# Shaping a minibinder for a Bacillus DUF3231 protein

The starting design is a helical minibinder of 87 residues, and it has no reliably predicted position on its target, a DUF3231 family protein from Bacillus. The target sequence shown may be just one domain of that protein.

Target: MLHYGEVFDIWSYLLAAQGAIASHQVFMNHTGDEDLKKFLESLIENDINSEIEELKTLLKVNGVALPPAPPERPVASIEDIPPGARINDAEIAAAVATGLAAGLVTCSQVMG

Starting binder: DDDDDVKKRFALRNIKDAILVLAAVPDSPYDLLEILIEHFSANGNEEYAEIFKEIYDAAKTMDRPEFKQFLLKLTGKIDDLIAAADQ

Here is the predicted structure of the unmutated complex.
Amino acid sequence: MLHYGEVFDIWSYLLAAQGAIASHQVFMNHTGDEDLKKFLESLIENDINSEIEELKTLLKVNGVALPPAPPERPVASIEDIPPGARINDAEIAAAVATGLAAGLVTCSQVMG
Amino acid sequence: DDDDDVKKRFALRNIKDAILVLAAVPDSPYDLLEILIEHFSANGNEEYAEIFKEIYDAAKTMDRPEFKQFLLKLTGKIDDLIAAADQ
């Protein structure tokens, strides 16, 4: 059984994880590094989706309504992105690392 | 209790995701690793804090190919812990 604080933390994490799928789809459109692109795709397909499904089950078992998910971002070529709107691989790495840190803080709070 | 098992798998999967991201990016975020170590320790999660301490030390001492292999071996250990939590 989840406590109120845990419910809020997991619900909020699930909302953010669904948003991370959309942001990683945007990152995939920006990078010219095929290894980074495949990594981001794999992270969505194999890891983020799996976490989302497990957390959805946890919330449902505890009688908690699911948060909304944002729409997926379509595939686009870097050439279709105006130069001032582009982000580079270092910016992508920093954004992914920041999201990682936020997720681990939530982990620690739920486990503590 | 079933909820405790799910929370444990949630934490272990997040740690695994962290390791996979670190293996894929070109530079290690040492400041973020220090913050995570302190945060896990402050919340009584010493076992998990030790995982990130090992990663921090490895990042400082290993070259990039060695570090990547270290991280991949560590994901295997995390997978074993996740499997044990399912039993």

None of these binders has been made or tested; all structures and binding effects are computed. Each trial is compared with the parent sequence, meaning the best design up to that point. Mutations are always in the binder.

## Trial 1

If the binder takes on valine 6 to threonine and phenylalanine 10 to methionine, its engagement with the target will likely be about the same. Both positions lie in helix 1. Neither design settles into a dependable pose, so there are no contacts to interpret, and the parent sequence stays.

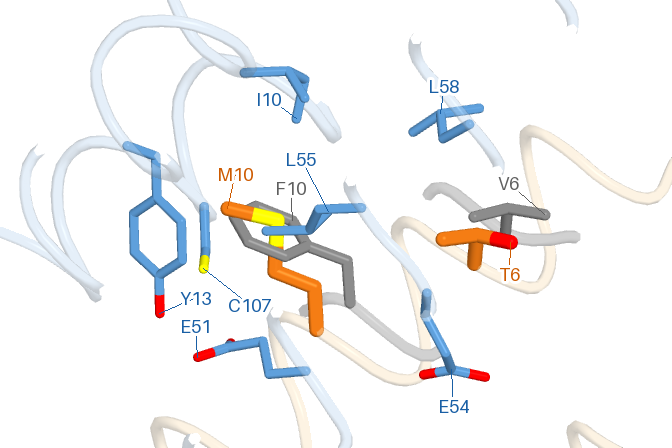
Valine 6 to threonine and phenylalanine 10 to methionine, with old side chains gray, new ones orange, and target residues including Tyr13, Glu54 and Leu55 blue. Throughout, dashed lines are the polar contacts of just the one model drawn; some don't hold up in repeat predictions, and the text doesn't count them.

## Trial 2

Put simply, combining valine 6 to isoleucine, arginine 9 to phenylalanine and arginine 13 to leucine is predicted to make the binder stick less tightly. Helix 1 loses positive charge and becomes greasier, but with its placement still uncertain, contacts cannot explain the decline. The mutations are dropped.

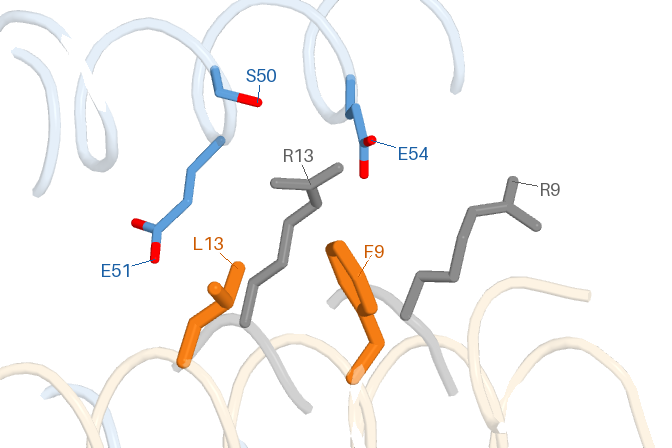
Arginine 9 to phenylalanine and arginine 13 to leucine, with target Ser50, Glu51 and Glu54.

## Trial 3

For the alanine 18 to glutamate variant, predicted binding strength hardly changes. This adds a negative charge to helix 1, and the binder still finds no definite seat. The starting design remains the parent sequence.

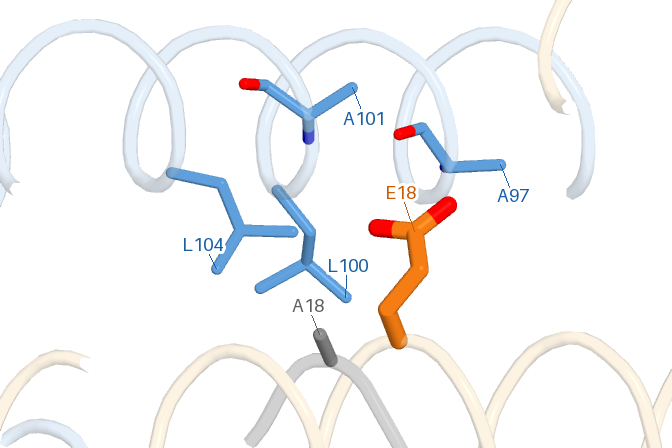
Alanine 18 to glutamate, with target Ala97, Leu100, Ala101 and Leu104.

## Trial 4

If the binder takes on lysine 7 to leucine, aspartate 17 to asparagine and proline 65 to glycine, its engagement is predicted to improve. A credible pose now emerges. In helix 1, Leu7 rests against target Val110, while Asn17 lies against target Leu43 and Leu100 and hydrogen-bonds to target Asp47. Gly65, in helix 4, makes no consistent contact.

Leucine plausibly suits a nonpolar patch better than lysine does, and asparagine can donate a hydrogen bond to a carboxylate that would repel aspartate. Because the mutations arrive together, none can claim the credit alone. All three are carried forward.

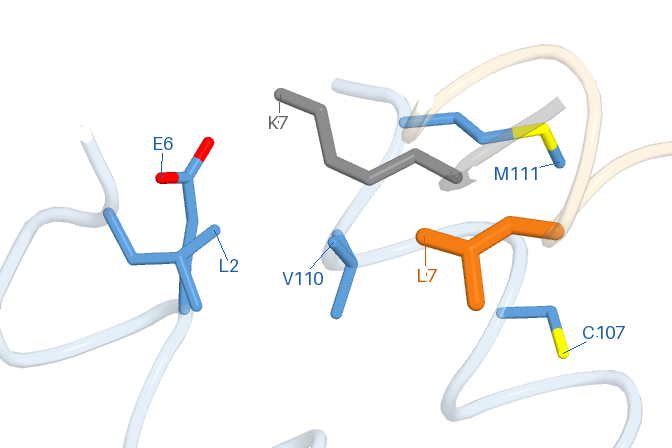
Lysine 7 to leucine, with target Cys107, Val110 and Met111.

## Trial 5

Valine 21 to leucine makes the binder stick far more tightly in the prediction. Val21, in helix 1, meets target Phe39 and Ala93; leucine keeps these and also reaches target Val96 and Ala97. Elsewhere, binder Asn14 gains contact with target Gly103, and binder Pro29 with target Ala94. The longer side chain probably fills a hydrophobic hollow that valine leaves partly empty. Leu21 joins the parent sequence.

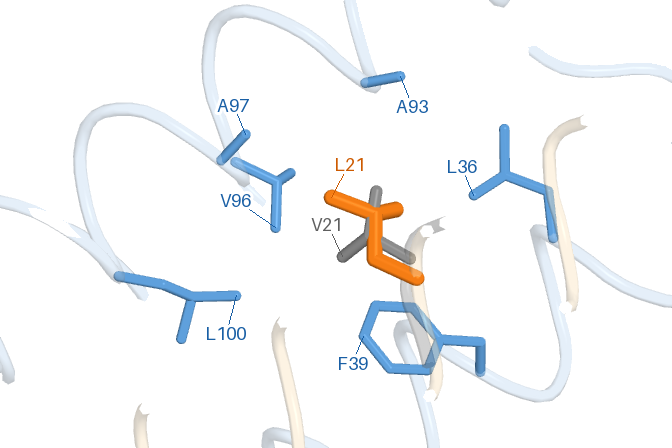
Valine 21 to leucine, with target Phe39, Ala93, Val96 and Ala97.

## Trial 6

For the alanine 24 to threonine variant, computed binding strength grows. Ala24, in helix 1, only grazes target Asp33 and Phe39, whereas threonine settles against target Asp35 and Leu36. With both a hydroxyl and a methyl group, it may suit this border between polar and nonpolar surface. Binder Asp3 loses contact with target Leu2, and binder Pro29 with target Ala94, but the mutation is kept.

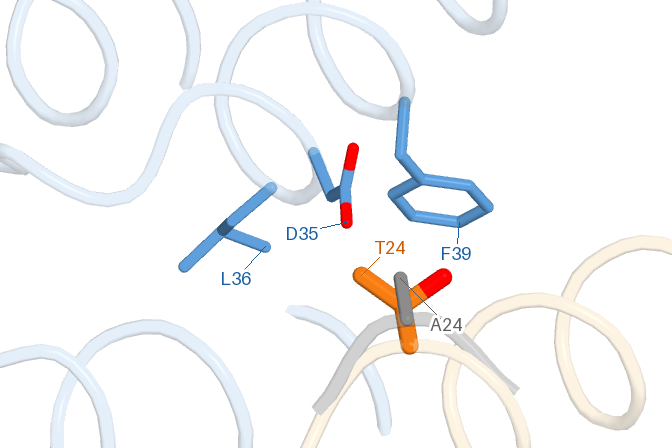
Alanine 24 to threonine, with target Asp35, Leu36 and Phe39.

## Trial 7

If the binder takes on leucine 7 to phenylalanine, asparagine 14 to serine and alanine 18 to proline, its engagement is expected to be severely impaired. Phe7 reaches target Ile10 and Tyr13 but gives up Met111. Asn14 hydrogen-bonds to target Tyr13 and lies against target Leu100, Gly103 and Leu104; serine trades all this for a hydrogen bond to target Glu51.

Pro18 meets target Leu100 more fully than alanine does, but proline lacks the backbone hydrogen that helps hold a helix together. Strain in helix 1 and lost packing are both plausible causes, and the trial cannot separate them. The parent sequence stays.

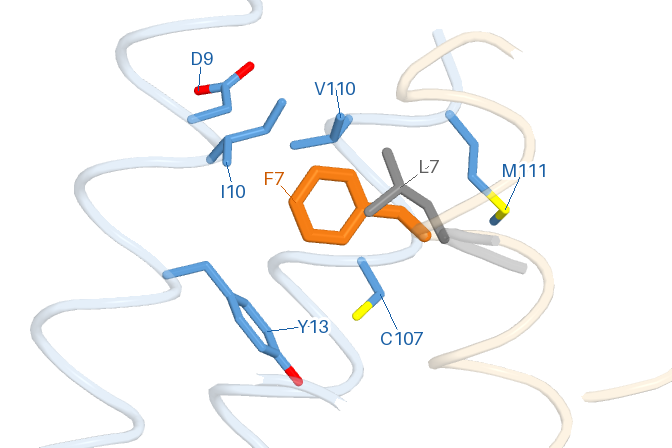
Leucine 7 to phenylalanine, with target Ile10, Tyr13, Cys107 and Val110.

## Trial 8

Put simply, aspartate 4 to glutamine is predicted to make the binder stick far less tightly. Asp4, early in helix 1, only brushes target Met111. Glutamine hydrogen-bonds to target Glu6, and binder Asp3 picks up target Met1, Leu58 and Asn62. However, binder Leu7 and Lys8 leave target Met111, and binder Asn14 leaves target Gly103. The new interactions may draw the helix away from a better seat, though the contacts do not fully explain so large a loss. The mutation is dropped.

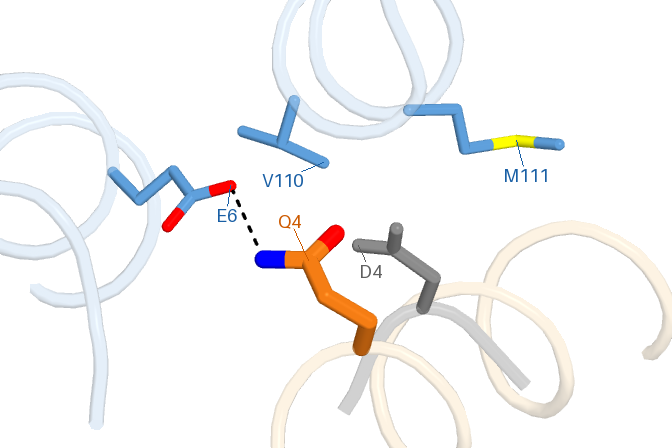
Aspartate 4 to glutamine, with target Glu6, Val110 and Met111.

## Trial 9

For the alanine 11 to methionine variant, modelled binding strength shrinks. Ala11, in helix 1, lightly touches target Leu104 and Cys107, while methionine presses on target Leu104, Ser108 and Met111. Binder Leu36 gains contact with target Leu104 and binder His39 hydrogen-bonds to target Ser108, but binder Tyr48 and Phe52 lose their hold on target Leu104. The bulky side chain seems to crowd a patch that its neighbours already cover. Ala11 stays.

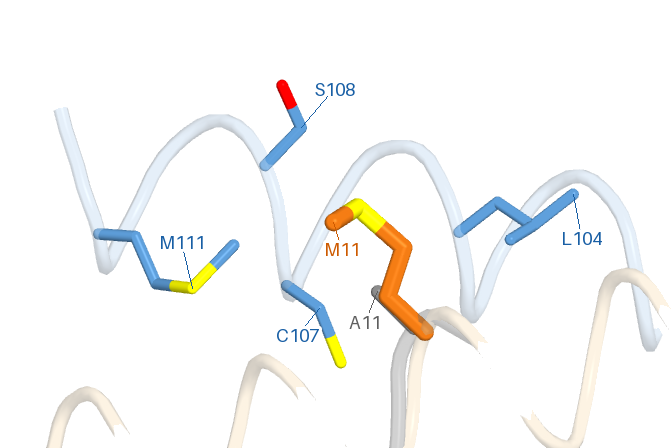
Alanine 11 to methionine, with target Leu104, Cys107, Ser108 and Met111.

## Trial 10

If the binder takes on aspartate 4 to isoleucine, its predicted engagement is preserved. Isoleucine turns a glancing contact with target Met111 into proper packing, but binder Leu7 loses that same methionine. One hydrophobic contact apparently replaces another, and the parent sequence is unchanged.

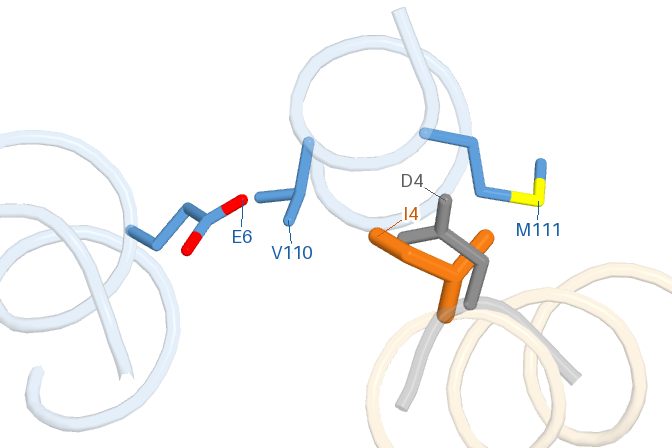
Aspartate 4 to isoleucine, with target Glu6, Val110 and Met111.

## Trial 11

Asparagine 17 to valine is expected to loosen the binder's grip. Valine keeps the contacts with target Leu43 and Leu100 and adds target Phe39, but it sits against target Asp47 without the hydrogen bond that asparagine supplies. Covering a carboxylate while offering it no partner is generally costly, which may explain the result, although packing also shifts elsewhere along helix 1. Asn17 is retained.

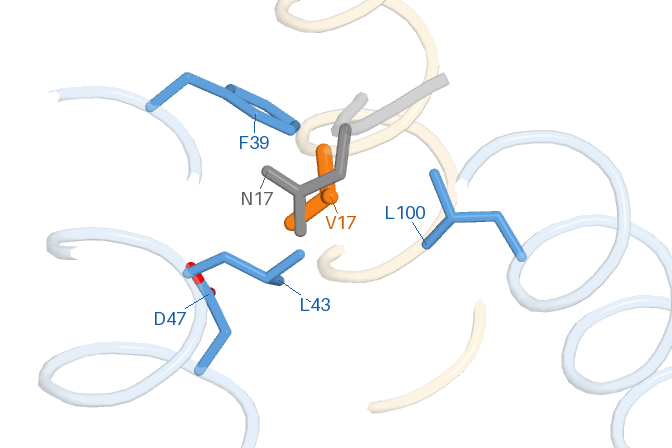
Asparagine 17 to valine, with target Phe39, Leu43, Asp47 and Leu100.

## Trial 12

For the leucine 21 to tyrosine variant, predicted binding strength falls. Tyrosine keeps all of leucine's partners, adds target Leu100 and hydrogen-bonds to the backbone of target Ala93. Farther along the helix, though, binder Leu7 and Lys8 lose target Met111, and binder Phe10 loses target Glu54. Together with trial 5, this suggests a preferred size: valine underfills the hollow, while tyrosine is large enough to shift the helix. Leu21 stays.

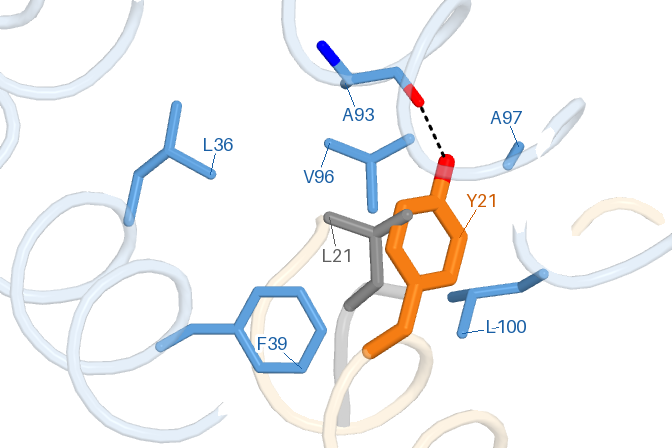
Leucine 21 to tyrosine, with target Phe39, Ala93, Val96, Ala97 and Leu100.

## Trial 13

If the binder takes on leucine 7 to alanine and histidine 39 to isoleucine, its engagement is predicted to be enhanced. Despite its size, Ala7 still meets target Cys107, Val110 and Met111. In helix 2, His39 lies against target Val105, whereas isoleucine contacts target Thr98 and Ala101.

Alanine may let helix 1 sit closer, and isoleucine may better match a largely nonpolar surface, but their contributions are not separated. There are apparent costs: binder Asp1 and Asp3 approach the similarly charged target Glu6, and binder Val25 loses target Leu36 and Ala93. Both mutations enter the parent sequence.

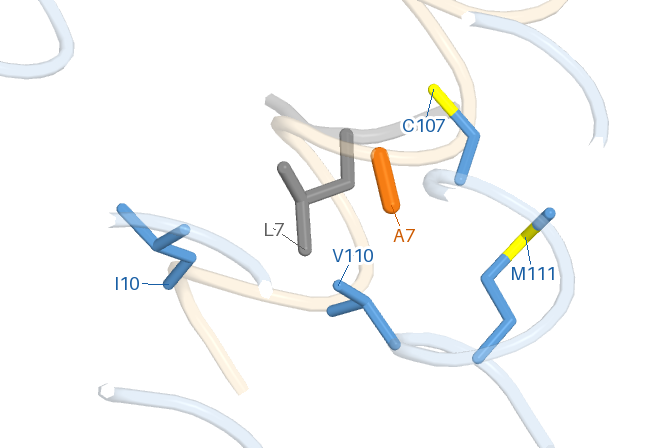
Leucine 7 to alanine, with target Ile10, Cys107, Val110 and Met111.

## Trial 14

Put simply, aspartate 3 to leucine with lysine 8 to leucine is predicted to leave the binder sticking much as before. Asp3 touches target Leu2 and Val110 and sits near target Glu6; Leu3 lies against target Glu6, Ile10 and Val110. Binder Asp4 also moves clear of target Glu6, while Leu8 only skims target Met111, which lysine contacts more fully. Easing the charge repulsion brings no evident net gain, perhaps because this end of helix 1 is exposed to water. Neither mutation is kept.

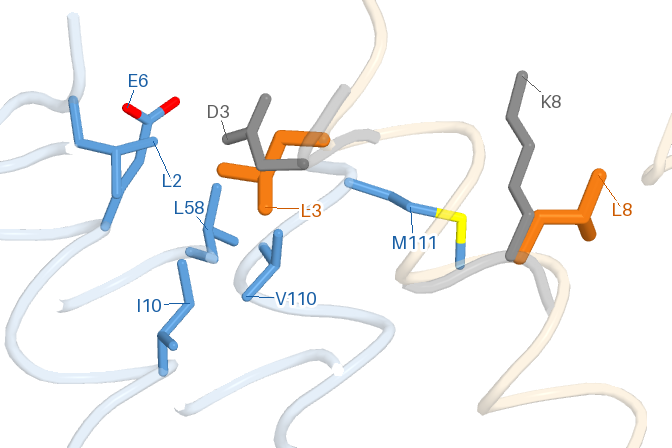
Aspartate 3 to leucine and lysine 8 to leucine, with target Glu6, Ile10, Val110 and Met111.

## Trial 15

For the variant with lysine 8 to leucine alone, computed binding strength persists. Both side chains rest on target Met111, so the hydrocarbon stem of lysine seems to serve as well as leucine. This also suggests that the mutation at position 3 does little in the previous trial. The parent sequence keeps Lys8.

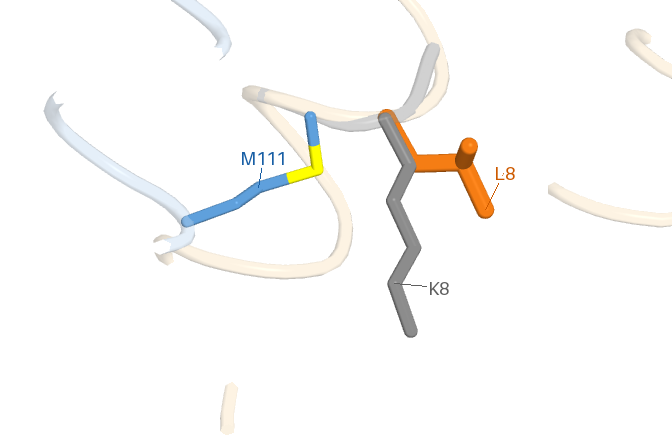
Lysine 8 to leucine, with target Met111.

## Trial 16

If the binder takes on leucine 36 to alanine, its engagement is expected to be greatly impaired. Binder Leu36, in helix 2, sits against target Ala97; alanine loses this and only grazes target Leu104. The surrounding interface rearranges: binder Leu32 exchanges target Ala93 for Ala101, binder Val25 regains target Leu36 and Ala93, and binder Ile15 loses target Leu104. The leucine probably braces the binder's helices as well as touching the target, and it is retained.

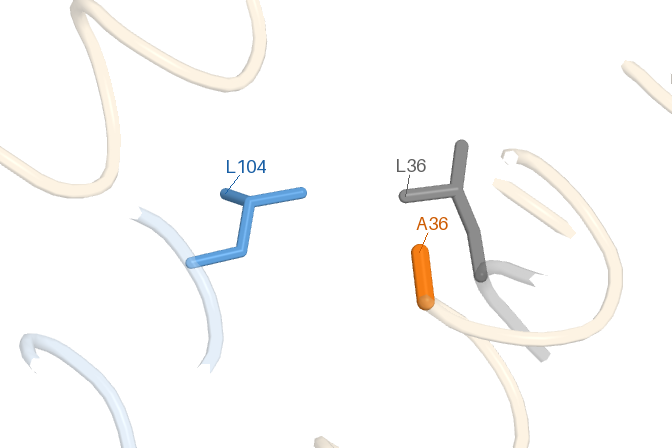
Leucine 36 to alanine, with the old binder laid onto the new pose and target Leu104 shown.

## Trial 17

Together, aspartate 4 to asparagine, alanine 7 to leucine and phenylalanine 10 to methionine are predicted to make the binder stick less tightly. Asn4 removes a negative charge near target Glu6 but scarcely reaches target Met111. Leu7 keeps target Val110 and Met111 while losing Cys107. Phe10 spreads across target Tyr13, Glu51, Glu54 and Leu55, whereas methionine meets only target Leu55 and Cys107. Losing the broad ring or restoring bulk at position 7 could be responsible, and an effect of Asn4 cannot be excluded. All three are dropped.

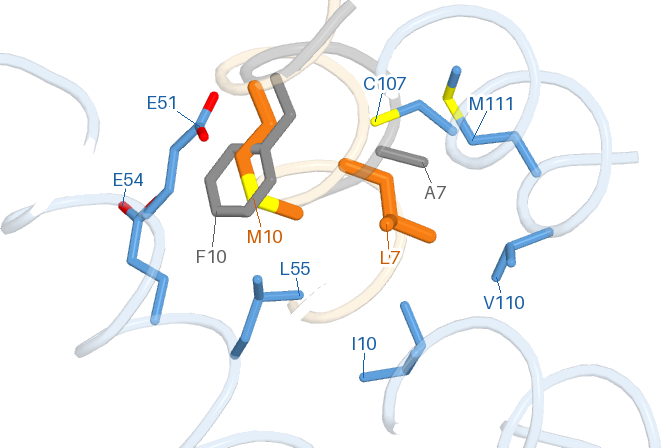
Phenylalanine 10 to methionine and alanine 7 to leucine, with target Glu51, Leu55, Cys107 and Val110.

## Trial 18

For the valine 6 to leucine variant, modelled binding strength holds steady. Valine lightly touches target Glu54 and Leu55, and leucine makes firmer contact with the latter. This position seems peripheral enough for extra packing to matter little. The parent sequence stays.

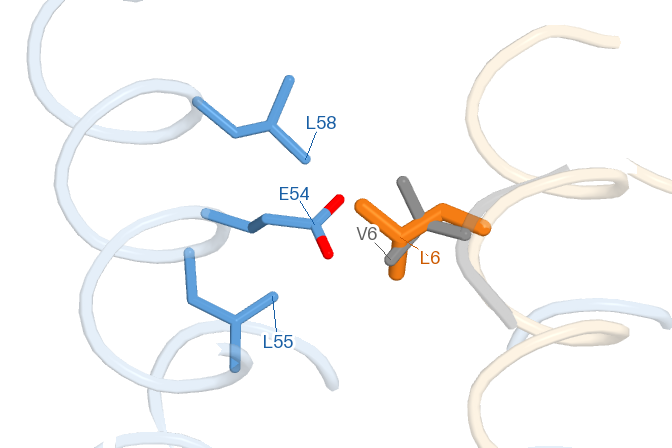
Valine 6 to leucine, with target Glu54, Leu55 and Leu58.

## Trial 19

If the binder takes on lysine 8 to methionine, phenylalanine 10 to lysine and alanine 18 to valine, its predicted engagement drops sharply. Met8 fails to keep lysine's contact with target Met111. Lys10 forms salt bridges with target Glu51 and Glu54 but loses the ring's contacts with target Tyr13 and Leu55. Val18 presses on target Leu100, which alanine only brushes. Salt bridges may be poor compensation for aromatic packing, and valine may crowd the interface, but no cause is isolated. The mutations are not kept.

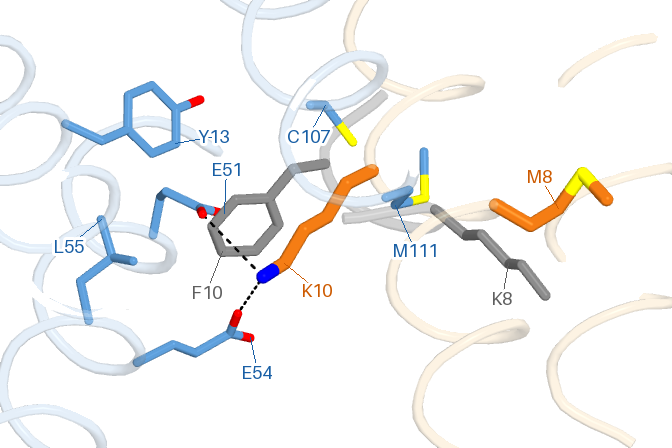
Phenylalanine 10 to lysine and lysine 8 to methionine, with target Tyr13, Glu51, Glu54, Leu55 and Met111.

## The final design

The best design overall comes from trial 13: DDDDDVAKRFALRNIKNAILLLATVPDSPYDLLEILIEIFSANGNEEYAEIFKEIYDAAKTMDRGEFKQFLLKLTGKIDDLIAAADQ

Relative to the start, it carries lysine 7 to alanine, aspartate 17 to asparagine, valine 21 to leucine, alanine 24 to threonine, histidine 39 to isoleucine and proline 65 to glycine. Its predicted binding is far better, and its interface is modelled with confidence.

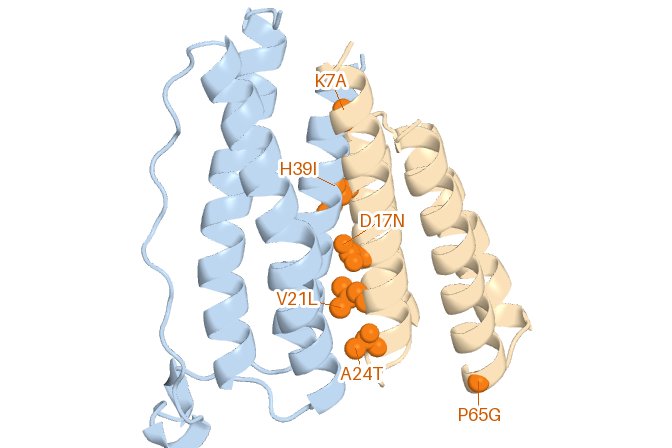
The final complex, with the target pale blue, the binder pale orange and side chains that differ from the start as orange spheres.

## What this target wants from a binder

The predictions favor a mostly hydrophobic face, built from binder helices 1 and 2, with carefully sized side chains. The clearest evidence comes from single mutations. Binder position 21 does best with leucine against target Phe39, Ala93, Val96 and Ala97, and binder position 36 favors leucine's bulk over alanine. Position 17 favors asparagine, which can hydrogen-bond to target Asp47. Position 24 favors threonine beside target Asp35, and position 11 does better staying small.

Combined mutations give more tentative support to binder Ala7 against target Cys107, Val110 and Met111, and to binder Ile39 against target Thr98 and Ala101. They also suggest keeping the binder's aromatic Phe10 and hydrogen-bonding Asn14 beside target Tyr13, and a small residue at position 18. Added hydrophobicity at binder positions 3, 4, 6 and 8 brings no predicted gain.

The predictions argue against oversized side chains at binder positions 11 and 21, hollowing out position 36, replacing the hydrogen-bond donor at 17 with valine, glutamine at 4 and, probably, proline within helix 1. Above all, they favor additions that leave the rest of the interface well seated, since a new hydrogen bond or extra packing often comes with losses elsewhere.